Mutating a Nanobody Against a Flammeovirga RNA Polymerase Alpha C-Terminal Domain-Containing Protein

Target sequence: MLEYSKIILKKVSFDRHLFLKELRKSLGILSINEVLSLRSWGKITFPKFAFMIQNECNKQISTYALVG

Starting nanobody sequence: QVQLQESGGGLVQAGGSLRLSCAASGSTDGILFTGWYRQAPGKEREFVATIFSGGDTGYADSVKGRFTISRDNAKNTVYLQMNSLKPEDTAVYYCAVLIFGRSGSSGFTSYWGQGTQVTVSS

The two are predicted to dock like this:
């Protein structure tokens, strides 16, 4: 799951809008530990999108309190 | 364990401001984040704002730019400053923490306060 998400994000990193779309898709299927890993990896791998990655990942992680 | 007590709710006119407080007591080791959530009548509880142990914050799109979350470590208290309040912000506001590895679990456990009512009149 996480490894596949990394491959997809690399492939779409040429376009900010497409990157955000695919990032949100990945966040919908990843576990909280995978989202934490994706946040760290993504900020290093795509520094031009670091703020976007942090914001989207943090929003997703924050909803985890609602599910237990 | 962790006990959370919210305070600072009340009735305020649209455009007004309120500051909520969440005081934590008990064992706080392993907290990933502390956050605010809200539940309006007839709706599901929703995310509002969080502050992570490292200081990063997160906000729901509906409150970004109007609400600010902050932490006073000396008081073990997290605050939610709510500015430019709208009738749509009317809800019970809950404080919660997410903690890793409690009670021998390899997962995450959430602890919740009792909630504080915020009512925004038009």
């Amino acid at each position: 799951m996480l490894e596949y998400s990394k491959i997809i994000l690399k492939k779409v990193s040429f376009d900010r809008h497409l990157f955000l779309k695919e990032l949100r898709k990945s966040l919908g299927i990843l576990s909280i530990n995978e989202v934490l890993s994706l946040r760290s990896w993504g900020k290093i791998t795509f520094p031009k999108f670091a703020f976007m990655i942090q914001n989207e990942c943090n929003k997703q992680i924050s909803t985890y309190a609602l599910v237990g | 364990q962790v006990q959370l007590q919210e305070s600072g709710g009340g009735l305020v006119q649209a455009g007004g401001s309120l500051r909520l407080s969440c005081a934590a007591s008990g064992s706080t080791d392993g907290i990933l984040f502390t956050g605010w959530y809200r539940q309006a009548p007839g709706k599901e509880r929703e995310f509002v704002a969080t502050i992570f142990s490292g200081g990063d914050t997160g906000y729901a799109d509906s409150v970004k730019g109007r609400f600010t979350i902050s932490r006073d470590n000396a008081k073990n208290t997290v605050y939610l400053q709510m500015n430019s309040l709208k009738p749509e912000d009317t809800a019970v506001y809950y404080c919660a923490v997410l903690i890793f590895g409690r009670s021998g679990s390899s997962g995450f456990t959430s602890y919740w306060g009792q909630g504080t009512q915020v009512t925004v009149s038009s």

The target was an RNA polymerase alpha subunit C-terminal domain-containing protein from Flammeovirga, possibly just one domain of it. Its binding site was helical, centred on the stretch from Q54 to L66, with I32 nearby. The nanobody covered this surface with all three CDR loops and several framework residues, including Y37, which hydrogen-bonded to the backbone of target S62, and D61, which formed a salt bridge with target K59.

All structures and binding effects were computed, not measured. Residues are numbered sequentially along each chain, without an antibody scheme, and belong to the nanobody unless labelled as the target's. Each mutant was compared with the parent sequence, meaning the best design up to that point.

1. D56→E lengthened an acidic CDR2 side chain that lay against target Q54. The mutation was predicted to hurt binding. Glutamate kept the same contact and added none, so its extra flexibility may have been a cost without a return.

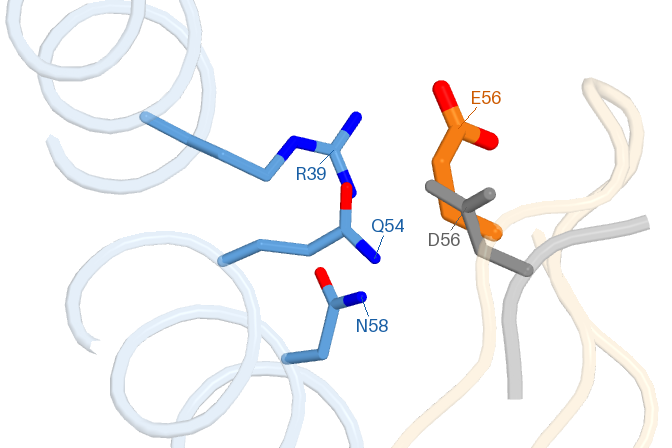
D56→E beside target R39, Q54 and N58, with the old side chain gray, the new one orange and target residues blue. Only one of the repeated predictions is pictured each time, with dashes for its possible hydrogen bonds; a bond that most other predictions lack is treated as absent in the text.

2. L32→V shortened a CDR1 residue that only grazed target I32 and I61. Binding was expected to be on par with the parent's. Valine made no lasting contact, while F108 picked up target N33. Losing such marginal contacts apparently mattered little, and leucine stayed.

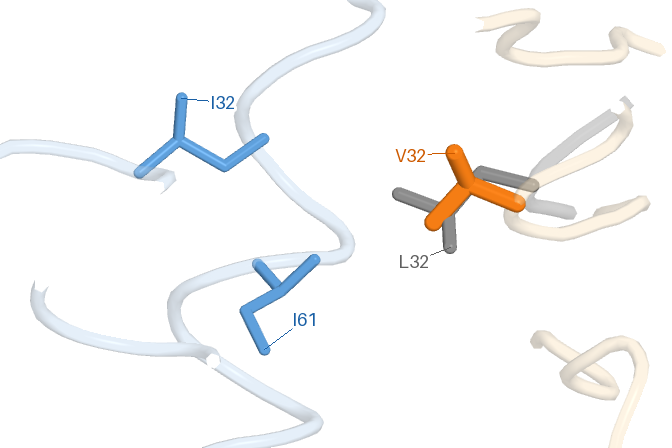
L32→V with target I32 and I61.

3. S110→I put a branched hydrocarbon in place of a CDR3 serine resting on target A65. The prediction was a probable loss in affinity. Isoleucine still touched A65, but F33 lost that residue and W112 lost target L66, suggesting that the added bulk pushed neighbours off the helix.

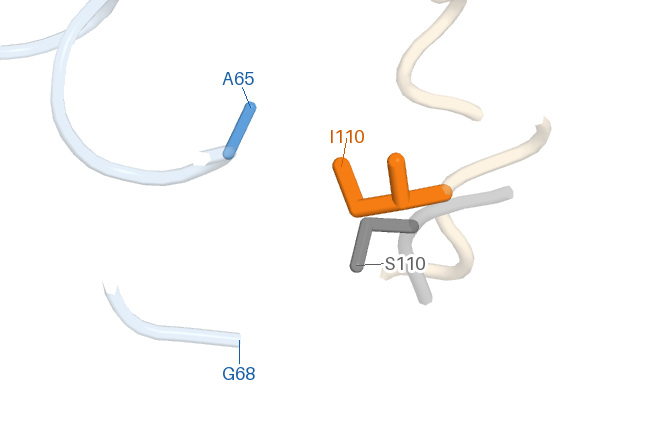
S110→I with target A65 and G68.

4. S110→T added a methyl group to the same serine beside target A65. In the model, this neither helped nor hurt binding. Threonine held the contact without displacing others, so the position seemed to accept a small hydroxyl-bearing residue. Serine was retained.

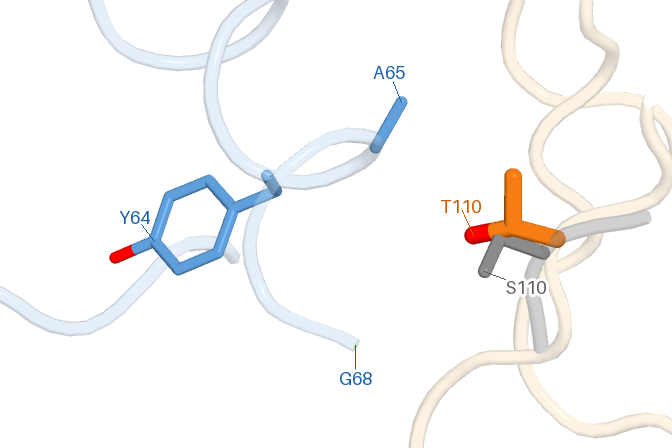
S110→T with target Y64, A65 and G68.

5. F108→Y added a hydroxyl to a CDR3 ring that packed against target I32 and Y64. This variant was expected to bind more strongly, and it became the parent sequence. Tyrosine kept I32, gave up Y64 and hydrogen-bonded to target N33. That bond may have helped in this background, while the ring preserved nonpolar packing.

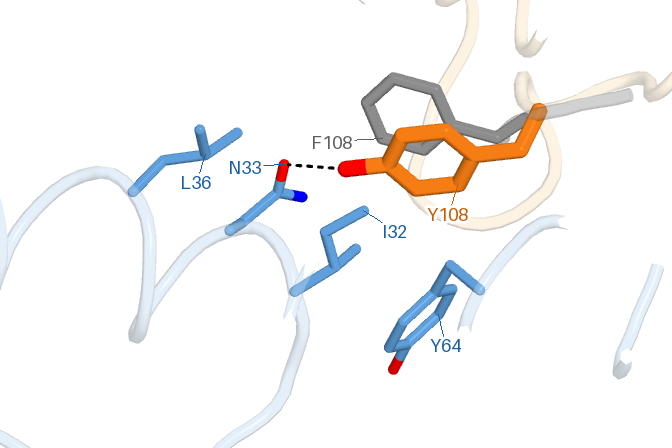
F108→Y with target I32, N33, L36 and Y64.

6. G58→A gave a methyl group to a CDR2 position with no stable target contact. A gain in affinity was predicted, and the mutation was carried forward alongside Y108. Alanine packed against target N58 and K59, and D56 formed a salt bridge with target R39, although F47 lost target K59. The methyl probably filled a small gap and may have steadied the backbone.

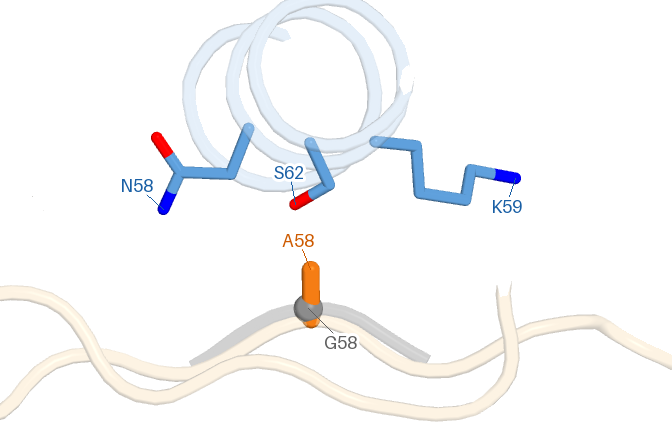
G58→A with target N58, K59 and S62.

7. F52→N exchanged a CDR2 ring lying on target N58 and I61 for a small amide. Modelled binding suffered greatly. Asparagine merely brushed target R39 and N58. F33 shifted from target S62 and A65 toward N58, and D56 lost a hydrogen bond to N58. New contacts from Y37 and F47 apparently could not replace the ring's nonpolar cover over target I61.

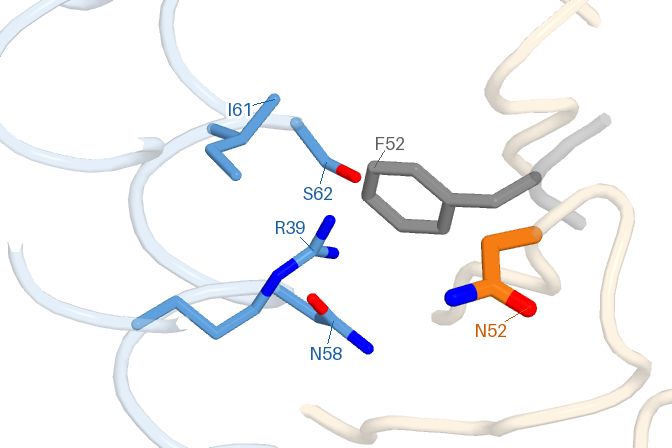
F52→N with target R39, N58, I61 and S62.

8. Y108→D replaced the ring on target I32 with a short acid. Weaker binding was expected. Aspartate found no steady partner, L98 lost target Y64, and D56 lost its bonds to target R39 and N58, though F100 reached target L36. A carboxylate was presumably a poor substitute beside a hydrophobic residue.

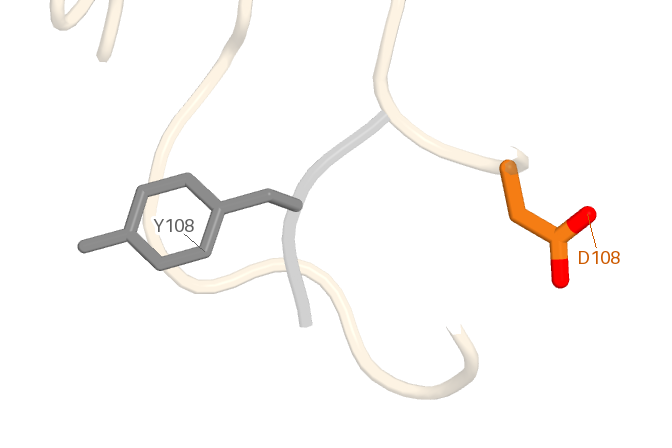
Y108→D, with the old binder overlaid on the new pose and no target residue near enough to draw.

9. L98→V shortened a CDR3 side chain that rested against target Y64. The calculation pointed to a loss in affinity. Valine touched target A65 instead, and S110 lost its contact there. Leucine's extra reach was probably needed to meet the tyrosine.

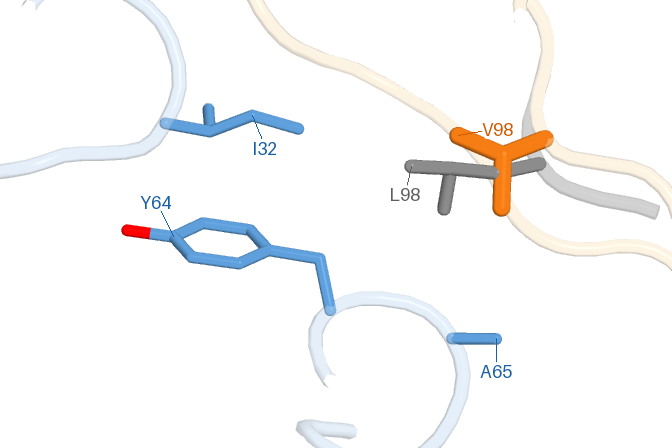
L98→V with target I32, Y64 and A65.

10. L32→S put a small polar residue in place of the leucine, which in the current parent packed against target L36. This was predicted to hurt binding severely. Serine made no stable contact, the salt bridge from D56 to target R39 broke, and S110 left target A65, despite new contacts in CDR3. Since valine had been tolerated in an earlier parent, nonpolar character may have mattered here, or the leucine may have gained importance on meeting target L36.

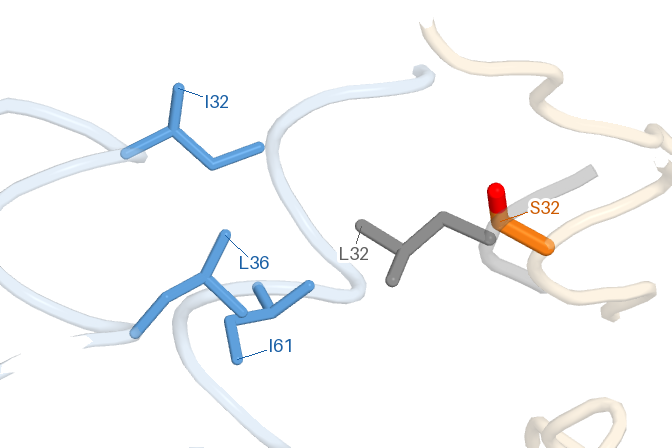
L32→S with target I32, L36 and I61.

11. F52→H substituted a smaller, more polar ring for the one on target N58 and I61. Binding was expected to be weaker than the parent's. Histidine lay against target R39 instead, F33 shifted as it had with asparagine, and L98 lost target Y64. The milder penalty suggested that a ring recovered part of phenylalanine's role, but that hydrophobicity also counted.

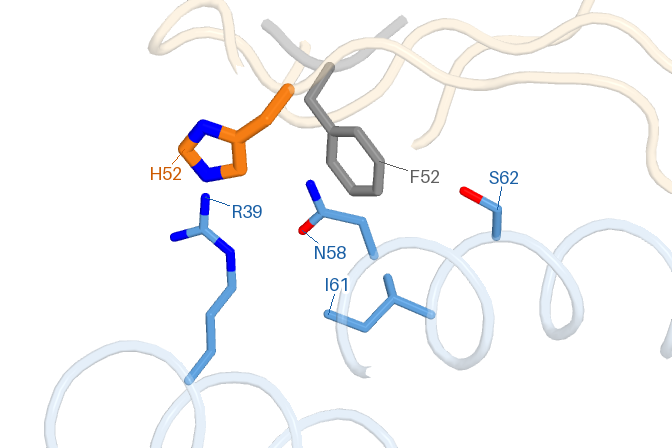
F52→H with target R39, N58, I61 and S62.

12. T57→N altered a CDR2 residue that scarcely reached target N58. The model indicated no real difference in affinity. Asparagine was equally peripheral, and F47 regained target K59 without evident benefit. Threonine was kept.

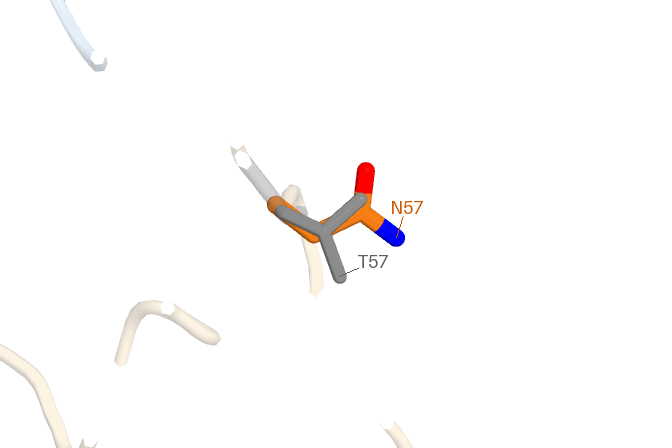
T57→N, with no target residue close enough to be shown.

13. S106→D introduced a charge at a CDR3 position lacking any steady contact. Predicted binding neither improved nor declined, and the parent was unchanged. Aspartate touched target I32, but an acid probably gained little from a hydrocarbon neighbour.

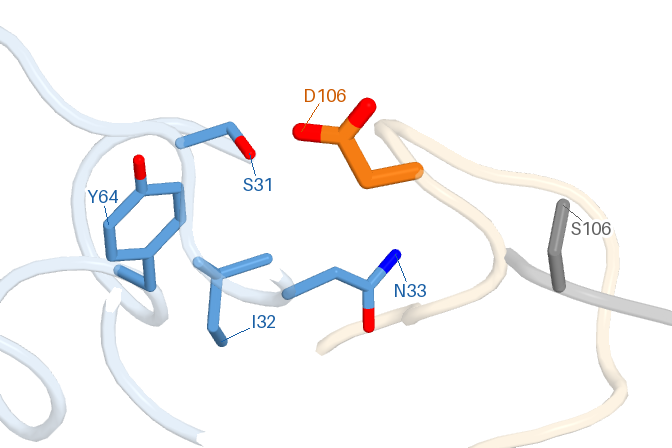
S106→D near target S31, I32, N33 and Y64, with the old binder overlaid on the new pose.

14. F33→Y added a hydroxyl to the CDR1 ring spanning target I61, S62 and A65. The variant was expected to bind about as well as the parent and was not adopted. Tyrosine kept the packing and hydrogen-bonded to the backbone of those residues, while D56 lost its salt bridge to target R39. The changes may have cancelled, particularly as burying a hydroxyl costs it its bonds to water.

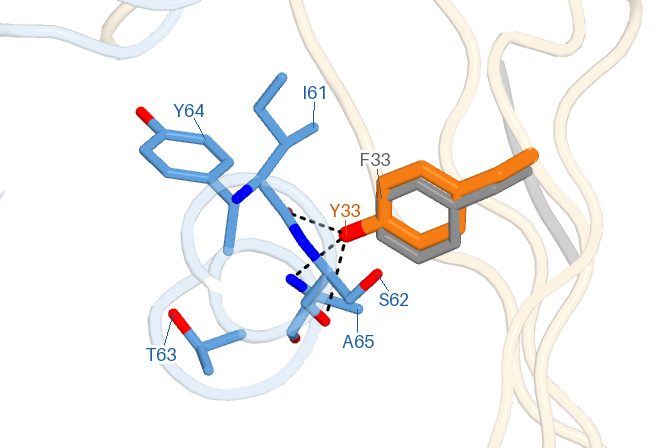
F33→Y with target residues I61 through A65.

15. A58→D placed a carboxylate where the methyl met target N58 and K59. A large loss in affinity was predicted. Aspartate touched the lysine without forming a salt bridge and lost N58, while D56 lost target R39. The space was probably too tight for a charged group, and repulsion from D56 may have contributed.

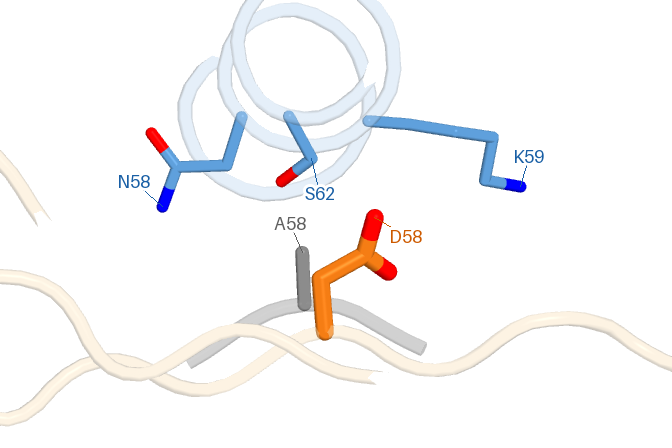
A58→D with target N58, K59 and S62.

16. Y108→F removed the hydroxyl from the ring on target I32, reversing the earlier mutation with A58 now present. This had no clear effect on predicted binding, so tyrosine remained. Phenylalanine packed on the same residue. The hydrogen bond to target N33 was already absent from this parent, suggesting that the ring was the dependable feature and the hydroxyl's benefit depended on context.

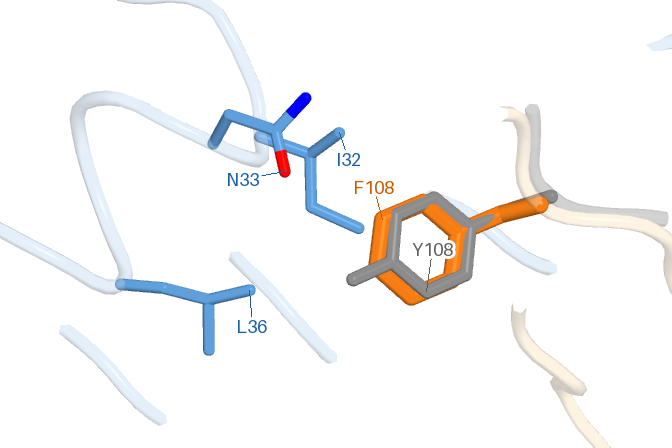
Y108→F with target I32, N33 and L36.

17. R102→D reversed the charge of a CDR3 residue with no lasting target contact. Binding was expected to match the parent's. Aspartate likewise found no partner, consistent with a position outside the interface, and arginine was left in place.

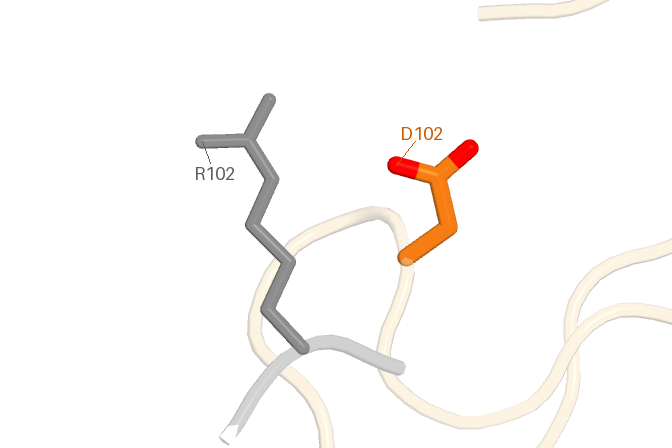
R102→D, with the old binder overlaid on the new pose and no target residue within drawing range.

The best design overall carried G58→A + F108→Y. It was predicted to bind far better than the starting nanobody, with moderate confidence in the modelled interface.

Final nanobody sequence: QVQLQESGGGLVQAGGSLRLSCAASGSTDGILFTGWYRQAPGKEREFVATIFSGGDTAYADSVKGRFTISRDNAKNTVYLQMNSLKPEDTAVYYCAVLIFGRSGSSGYTSYWGQGTQVTVSS

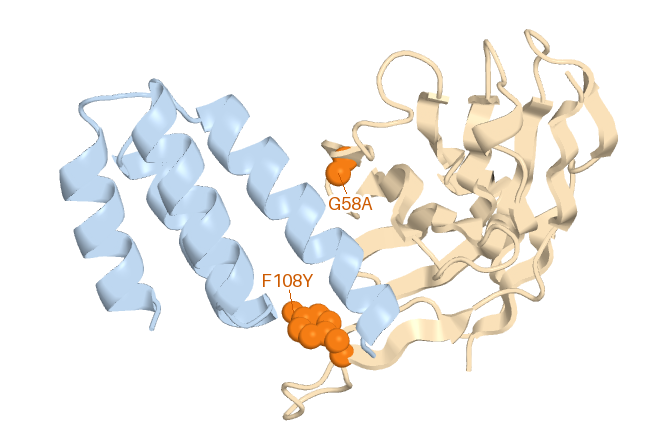
The whole final complex, with the target pale blue, the nanobody pale orange and the side chains that differ from the start as orange spheres.

Taken together, the predictions favored nonpolar cover along the target's helical surface: phenylalanine at 52 over target N58 and I61, leucine at 98 against target Y64, and leucine at 32 near target L36. Either phenylalanine or tyrosine served at 33, over target I61, S62 and A65, and at 108, against target I32. Close approaches suited small residues, with alanine at 58 and serine or threonine at 110. At 56, aspartate was preferred to glutamate and ultimately paired with target R39.

Y37, R45, F47, T50, D61 and W112 completed the interface around target K59, S62, A65 and L66, but were never varied. The predictions argued against smaller polar residues at 32 and 52, a shorter side chain at 98, bulk at 110, and aspartate at 58 or 108. The substitutions tried at peripheral positions 57, 102 and 106 offered no expected gain.